The binder covered a mostly helical surface of the sugar-specific transcriptional regulator TrmB from Halobacteria, where a patch of leucines and a tyrosine lay beside a pair of aspartates. The binder was a 117-residue nanobody, numbered here sequentially rather than by an antibody scheme. All structures and effects on binding were computed, and none was measured in a laboratory.

Target sequence: MSLSTTQPTATATDAARDVPATLQSPRTKLVYLYLAQGEASVDALQADLDISKITLYPILQTLAGHGLVERADGETFRCC

Starting nanobody: QVQLQESGGGLVQAGGSLRLSCKASGITVSTFIMTWYRQAPGKERELVALIAVRGVTLTVDSVKGRFTISRDNVQNTVYLEMNNLKPEDTAVYYCNAEKFSLDLSYWGQGTQVTVSS

The predicted pose of the binder on its target:
């Protein structure tokens, strides 16, 4: 699966970025895709993706552990 | 009874345009994440575009600038406007409705898009 952002970001990535196979969960894929488009707060992720914070934080920790996202500022995250 | 019904697929020449429709019944599309996926022969199903609950849209790089997802809440329908079609876009296109808070996921049966060179 090739993923990319449709918006300019400071962390712009290669034109095609695959999600690692270990990240097969639909929720994890969508969180990553959302952040690939631009940085977002946990509140924005919850509201747009309908994913509770209890579920979001482990997803964000997993993505961060794989080097795919990072905490930008406060509760805001972005793609690496 | 939830039903997603795709339409608008067909055979089109390279450079042409199509608009796919996904009409929903049994759910309200504005409360779901609505996603178009596609699957080409011999390939895994891949995400193409989605529209989130509050209307934010996402598209993958391979179709950026050519495909546009939109939602009509009065008609309870999601569209995929496809322009400048390429043979690589040939696939079965699927509509998906997802609501993670309720662990709900619904799929349409798909519509074939074939782009000839």
């Amino acid at each position: 699966m090739s993923l990319s952002t449709t918006q300019p970001t400071a962390t712009a990535t290669d034109a095609a970025r695959d999600v690692p196979a270990t990240l097969q969960s639909p929720r994890t894929k969508l969180v990553y895709l959302y952040l690939a488009q631009g940085e977002a707060s946990v509140d924005a992720l919850q509201a747009d993706l309908d994913i509770s914070k209890i579920t979001l934080y482990p997803i964000l920790q997993t993505l961060a552990g794989h080097g795919l996202v990072e905490r930008a500022d406060g509760e805001t995250f972005r793609c690496c | 009874q939830v039903q997603l019904q795709e339409s608008g697929g067909g055979l089109v020449q390279a450079g042409g345009s199509l608009r796919l429709s996904c009409k929903a019944s049994g759910i309200t599309v504005s409360t779901f994440i609505m996603t178009w996926y596609r699957q080409a022969p011999g390939k895994e199903r891949e995400l193409v575009a989605l529209i989130a609950v509050r209307g934010v849209t996402l598209t993958v790089d391979s179709v950026k600038g050519r495909f546009t997802i939109s939602r009509d809440n009065v008609q309870n329908t999601v569209y995929l406007e496809m322009n400048n079609l390429k043979p690589e876009d040939t696939a079965v296109y699927y509509c998906n409705a997802e609501k993670f808070s309720l662990d709900l996921s619904y799929w349409g049966q798909g519509t074939q898009v074939t782009v000839s060179s």

In the starting model, binder I33 in CDR1 and L47, L50 and L58 lay across the helical patch formed by target L30, L33, Y34, Q37 and L49. CDR2 residues A52, V53, R54 and V56 gathered around target A47 and D48. In CDR3, F100 nestled against target P26, R27, L30, D50 and I51, and S101 hydrogen-bonded to target D50. Edits below always refer to the binder, and each variant was made from, and compared with, the best design so far.

With R54Y/E98Y, predicted binding was greatly reduced. R54 had rested against target A47, while E98 in CDR3 only grazed target P26. The variant could not be placed reliably on the target, and the effects of the two tyrosines could not be separated.

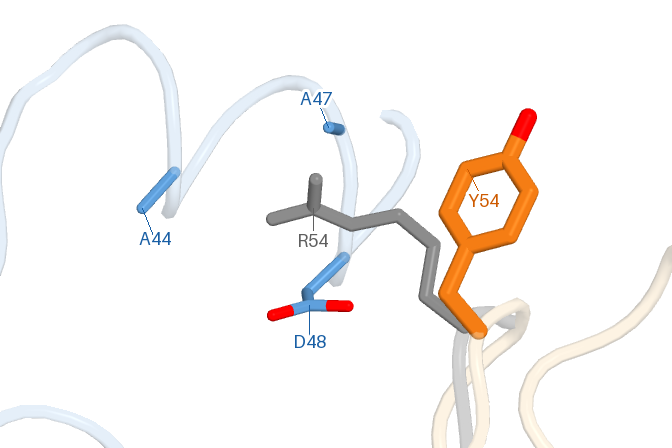
R54Y beside target A44, A47 and D48, with the old side chain in gray, the new one in orange and target residues in blue. The close-ups each come from a single predicted structure, whose polar contacts are dashed; only those that persist from model to model count as bonds in the text.

S101G was predicted to bind much worse. The serine had hydrogen-bonded to target D50 through both its backbone and its hydroxyl, and the glycine variant found no dependable binding position. Glycine removes the hydroxyl and loosens the backbone, either of which could have undone this anchor.

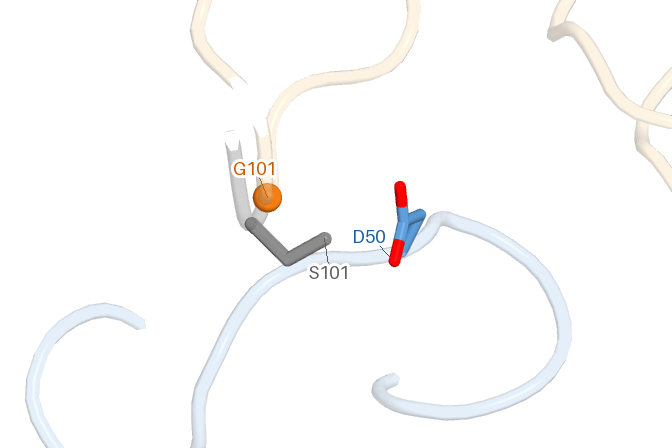
S101G next to target D50.

The calculation disfavored T57P/F100W. T57 in CDR2 had only brushed target Q37, whereas F100 sat among target P26, R27, L30, D50 and I51. No trustworthy complex emerged. Tryptophan may have been too large for that site, or proline may have distorted CDR2.

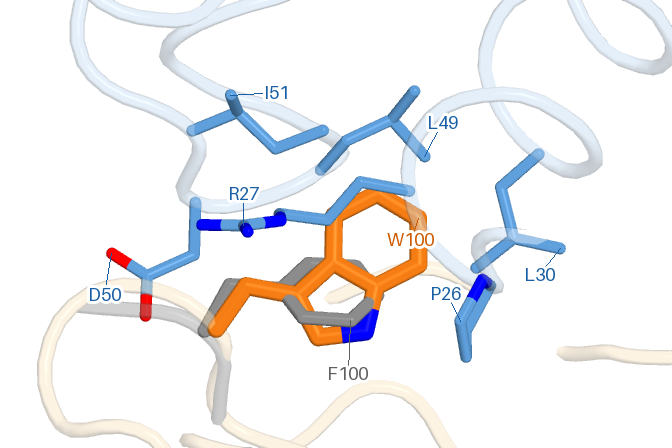
F100W among target P26, R27, L30, L49, D50 and I51.

V56I left predicted binding essentially unchanged. The isoleucine kept the valine's contact with target D48 and also reached target Y34. The extra carbon fitted without evident benefit, and the starting design was retained.

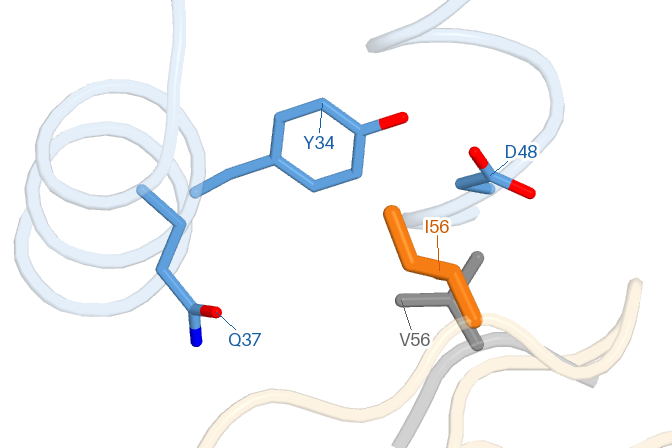
V56I with target Y34, Q37 and D48.

I33K/L58T was predicted to be severely damaging. I33 had covered target L30 and L49, and L58 had covered target L33, Y34 and Q37. The variant's placement was uncertain, but putting a charge and a shorter polar side chain on this largely nonpolar patch plausibly spoiled the packing.

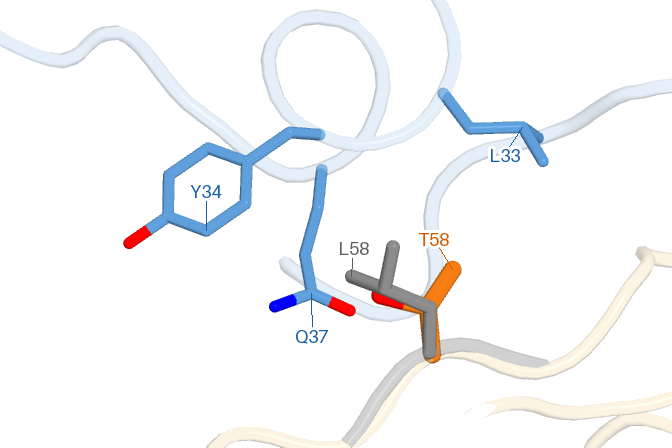
L58T facing target L33, Y34 and Q37.

A52F improved predicted binding and became the best design so far. The alanine had reached only target D48, while the phenyl ring also lay against target Y34 and L49, probably filling nonpolar space that a methyl group had left open. The binder shifted, so that V53 pressed against target D48, the R54 backbone hydrogen-bonded to that aspartate, and V56 moved from it to target Y34. In exchange, binder L47 and L50 drew back from target L33 and L30, respectively.

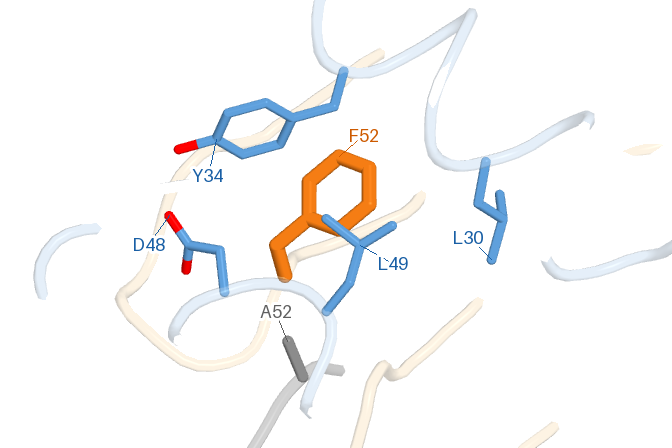
A52F with target L30, Y34, D48 and L49.

L50I/S101A, made with F52 now in place, was expected to be a weaker binder. Position 50 in CDR2 made only glancing contact with target L30 as either leucine or isoleucine. A101 lost the serine's hydrogen bonds to target D50, and the binder shifted, returning V56 to target D48. The lost bonds were the likelier cause, in keeping with S101G, although the paired edit left this unproven.

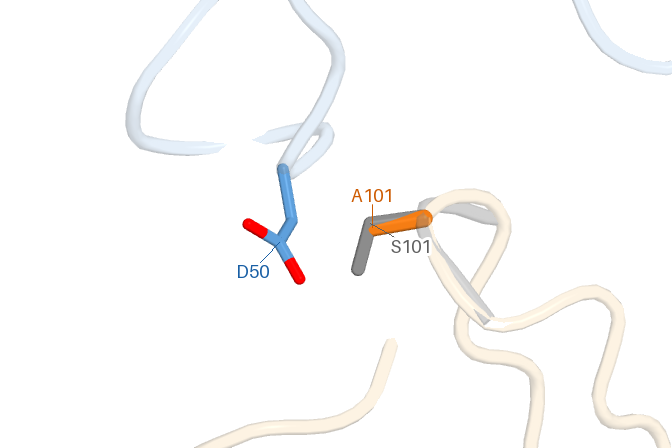
S101A beside target D50.

R54N/K99R was strongly disfavored by the calculation. R54 had lain against target A47 and D48, with its backbone bonded to the latter, and K99 in CDR3 had formed a salt bridge with target D50. The first edit removed a positive charge and the second reshaped one, but without a reliable model neither could be singled out.

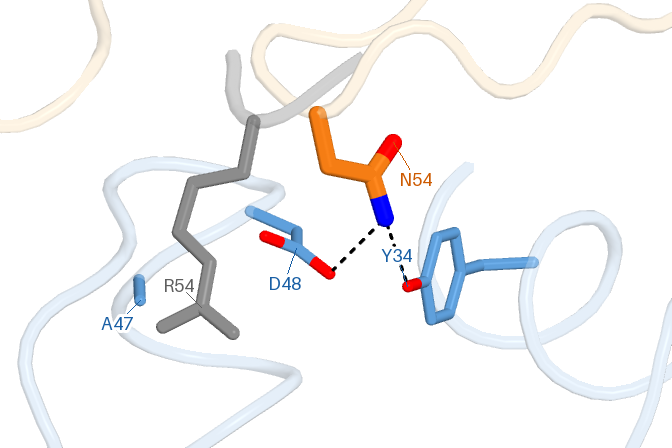
R54N near target Y34, A47 and D48.

V53R was predicted to be tolerated, with no real gain or loss. The arginine kept the valine's backbone pairing with target D48 and added a hydrogen bond to the backbone of target A47 and a salt bridge with target D50. The binder also shifted, strengthening the network of hydrogen bonds between S101 and target D50. These contacts did not explain the flat result, and the edit was not kept.

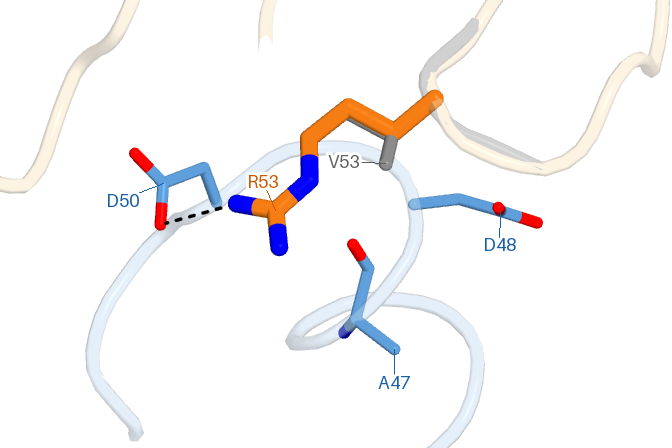
V53R with target A47, D48 and D50.

For I33V/L50Y, predicted binding was reduced. The shorter V33 held on to target L49 but lost target L30, while Y50 settled against target L30 and L33, which the leucine had scarcely engaged. The binder moved, and S101 gained a backbone hydrogen bond to target D50. Either the trimmed isoleucine or the bulky tyrosine could have outweighed these additions.

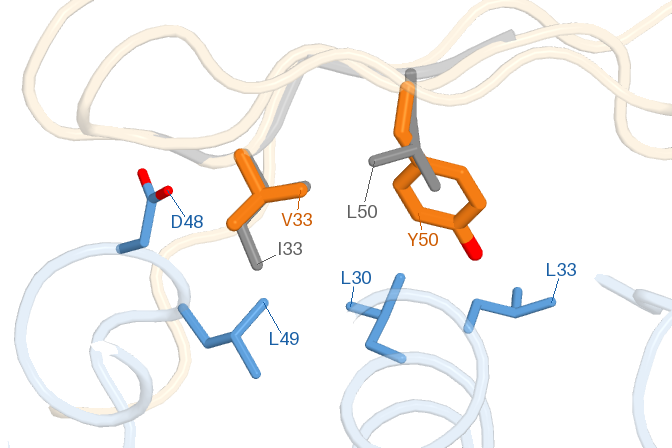
I33V/L50Y with target L30, L33, D48 and L49.

T57G/S101L was expected to be a far weaker binder, and it yielded no credible complex. T57 had been at the fringe, near target Q37, whereas S101 had been hydrogen-bonded to target D50. Leucine, like glycine and alanine, offers the aspartate no hydroxyl, though a more flexible CDR2 may also have contributed.

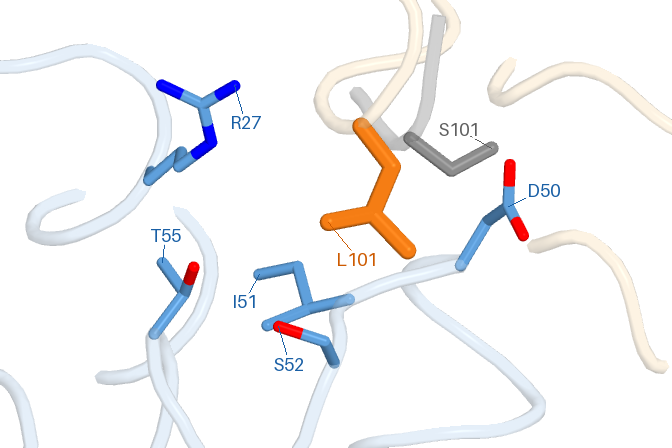
S101L near target R27, D50, I51, S52 and T55.

R54F on its own sharply reduced predicted binding. The arginine had lain along target A47 and D48, and with phenylalanine the binder had no well-defined position. Because the hydrogen bond to target D48 came from the backbone, the contacts did not fully explain the loss. A long, positive side chain may suit this acidic end of a helix better than a neutral ring does.

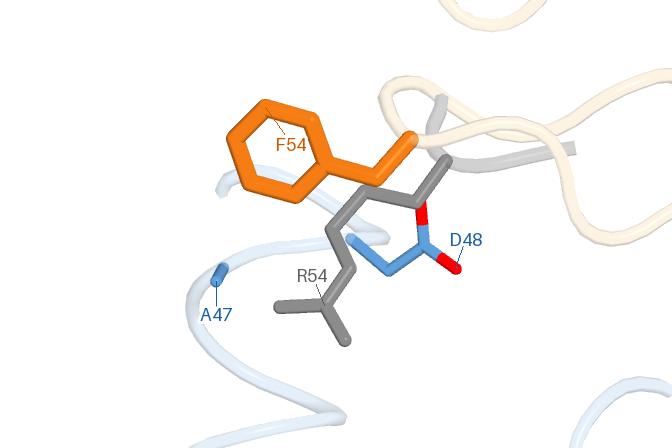
R54F beside target A47 and D48.

E98L made no appreciable difference to predicted binding. The glutamate had no persistent partner on the target, and the leucine only skimmed target L30 after a shift of the binder. The A52F design remained the best design so far.

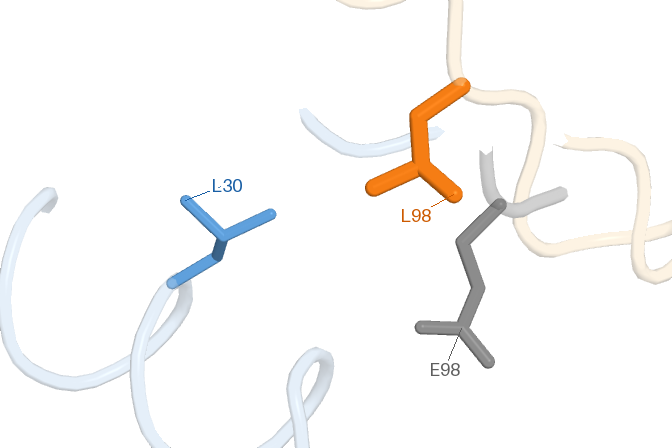
E98L near target L30.

F52L/T57I was likewise predicted to be neutral and was not carried forward. L52 met the same residues as the phenylalanine, target Y34, D48 and L49, while I57 lost the faint contact with target Q37. As the binder shifted, its L47, L50 and L58 regained target L33, L30 and Y34, respectively, but V53 and R54 lost backbone hydrogen bonds to target D48. Nonpolar packing appeared to have been traded evenly for polar contacts.

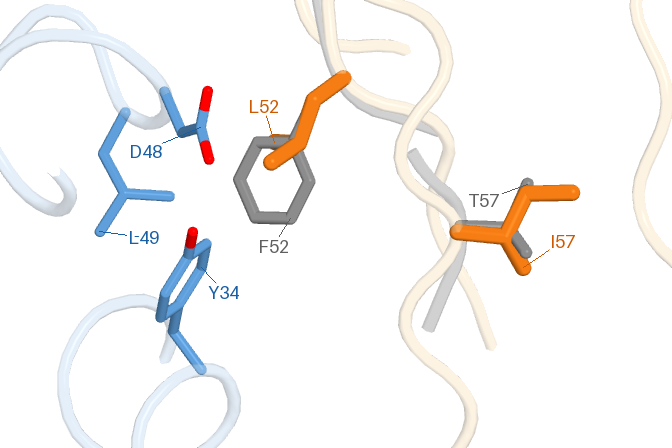
F52L/T57I with target Y34, D48 and L49.

E98L/S105N was predicted to bind better and became the best design so far. Neither of these CDR3 positions had been in steady contact with the target. In the shifted complex, L98 lay against target L3 in the N-terminal loop, N105 lightly touched the same residue, and S101 gained a backbone hydrogen bond to target D50. The meeting of two leucines was a plausible source of the gain. However, E98L alone had been neutral, so the improvement depended on N105, either by itself or together with L98.

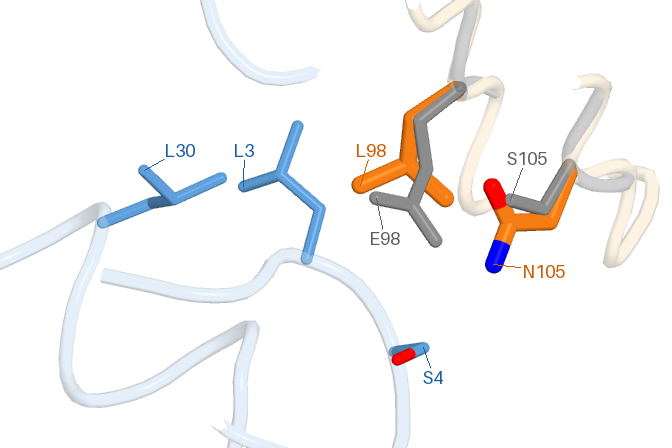
E98L/S105N with target L3, S4 and L30.

R54D/F100E was predicted to bind far worse, and its position on the target was unresolved. R54 had contacted target A47 and D48, while F100 had fitted against target P26, R27, L30 and I51, with a backbone hydrogen bond to target R27. The edits put negative charges near the target's aspartates and removed an aromatic ring from a mostly nonpolar site, so repulsion and lost packing were both plausible.

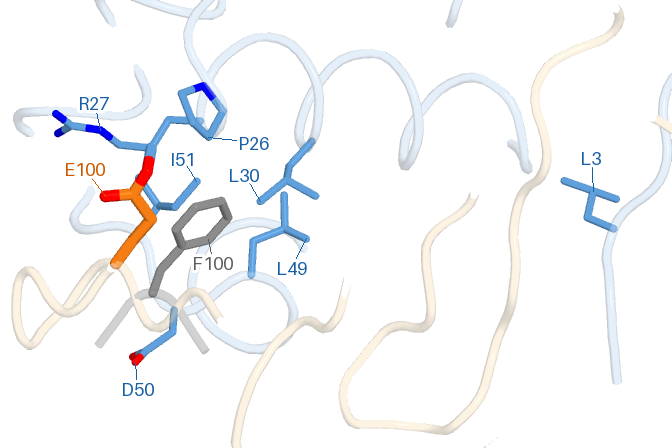
F100E among target L3, P26, R27, L30, L49, D50 and I51.

The best design overall carried A52F/E98L/S105N. It was predicted to bind much better than the starting nanobody, although its modelled interface was only moderately certain.

Final nanobody: QVQLQESGGGLVQAGGSLRLSCKASGITVSTFIMTWYRQAPGKERELVALIFVRGVTLTVDSVKGRFTISRDNVQNTVYLEMNNLKPEDTAVYYCNALKFSLDLNYWGQGTQVTVSS

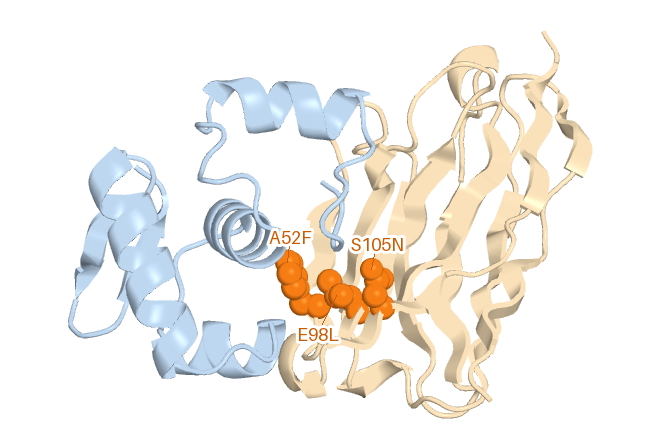
The final complex, with the target in pale blue, the binder in pale orange and the side chains that differ from the start as orange spheres.

Taken together, the predictions favored nonpolar cover for the target's helical patch and polar partners for its aspartates. Binder position 52 called for a large hydrophobic side chain against target Y34 and L49, with phenylalanine preferred to alanine and leucine comparable in a paired variant. F100 occupied the site around target P26, R27, L30 and I51, while I33 and L58 covered target L49, L33 and Q37, although these positions were edited only in pairs. The calculation favored arginine at 54 beside target D48 and serine at 101 for hydrogen bonding to target D50, and it favored L98 near target L3 when N105 was also present. Positions 53 and 56 accepted arginine and isoleucine without predicted gain. The changes to avoid, on these predictions, were replacing R54 or S101 and, less certainly, placing charged or polar side chains at 33, 58 or 100.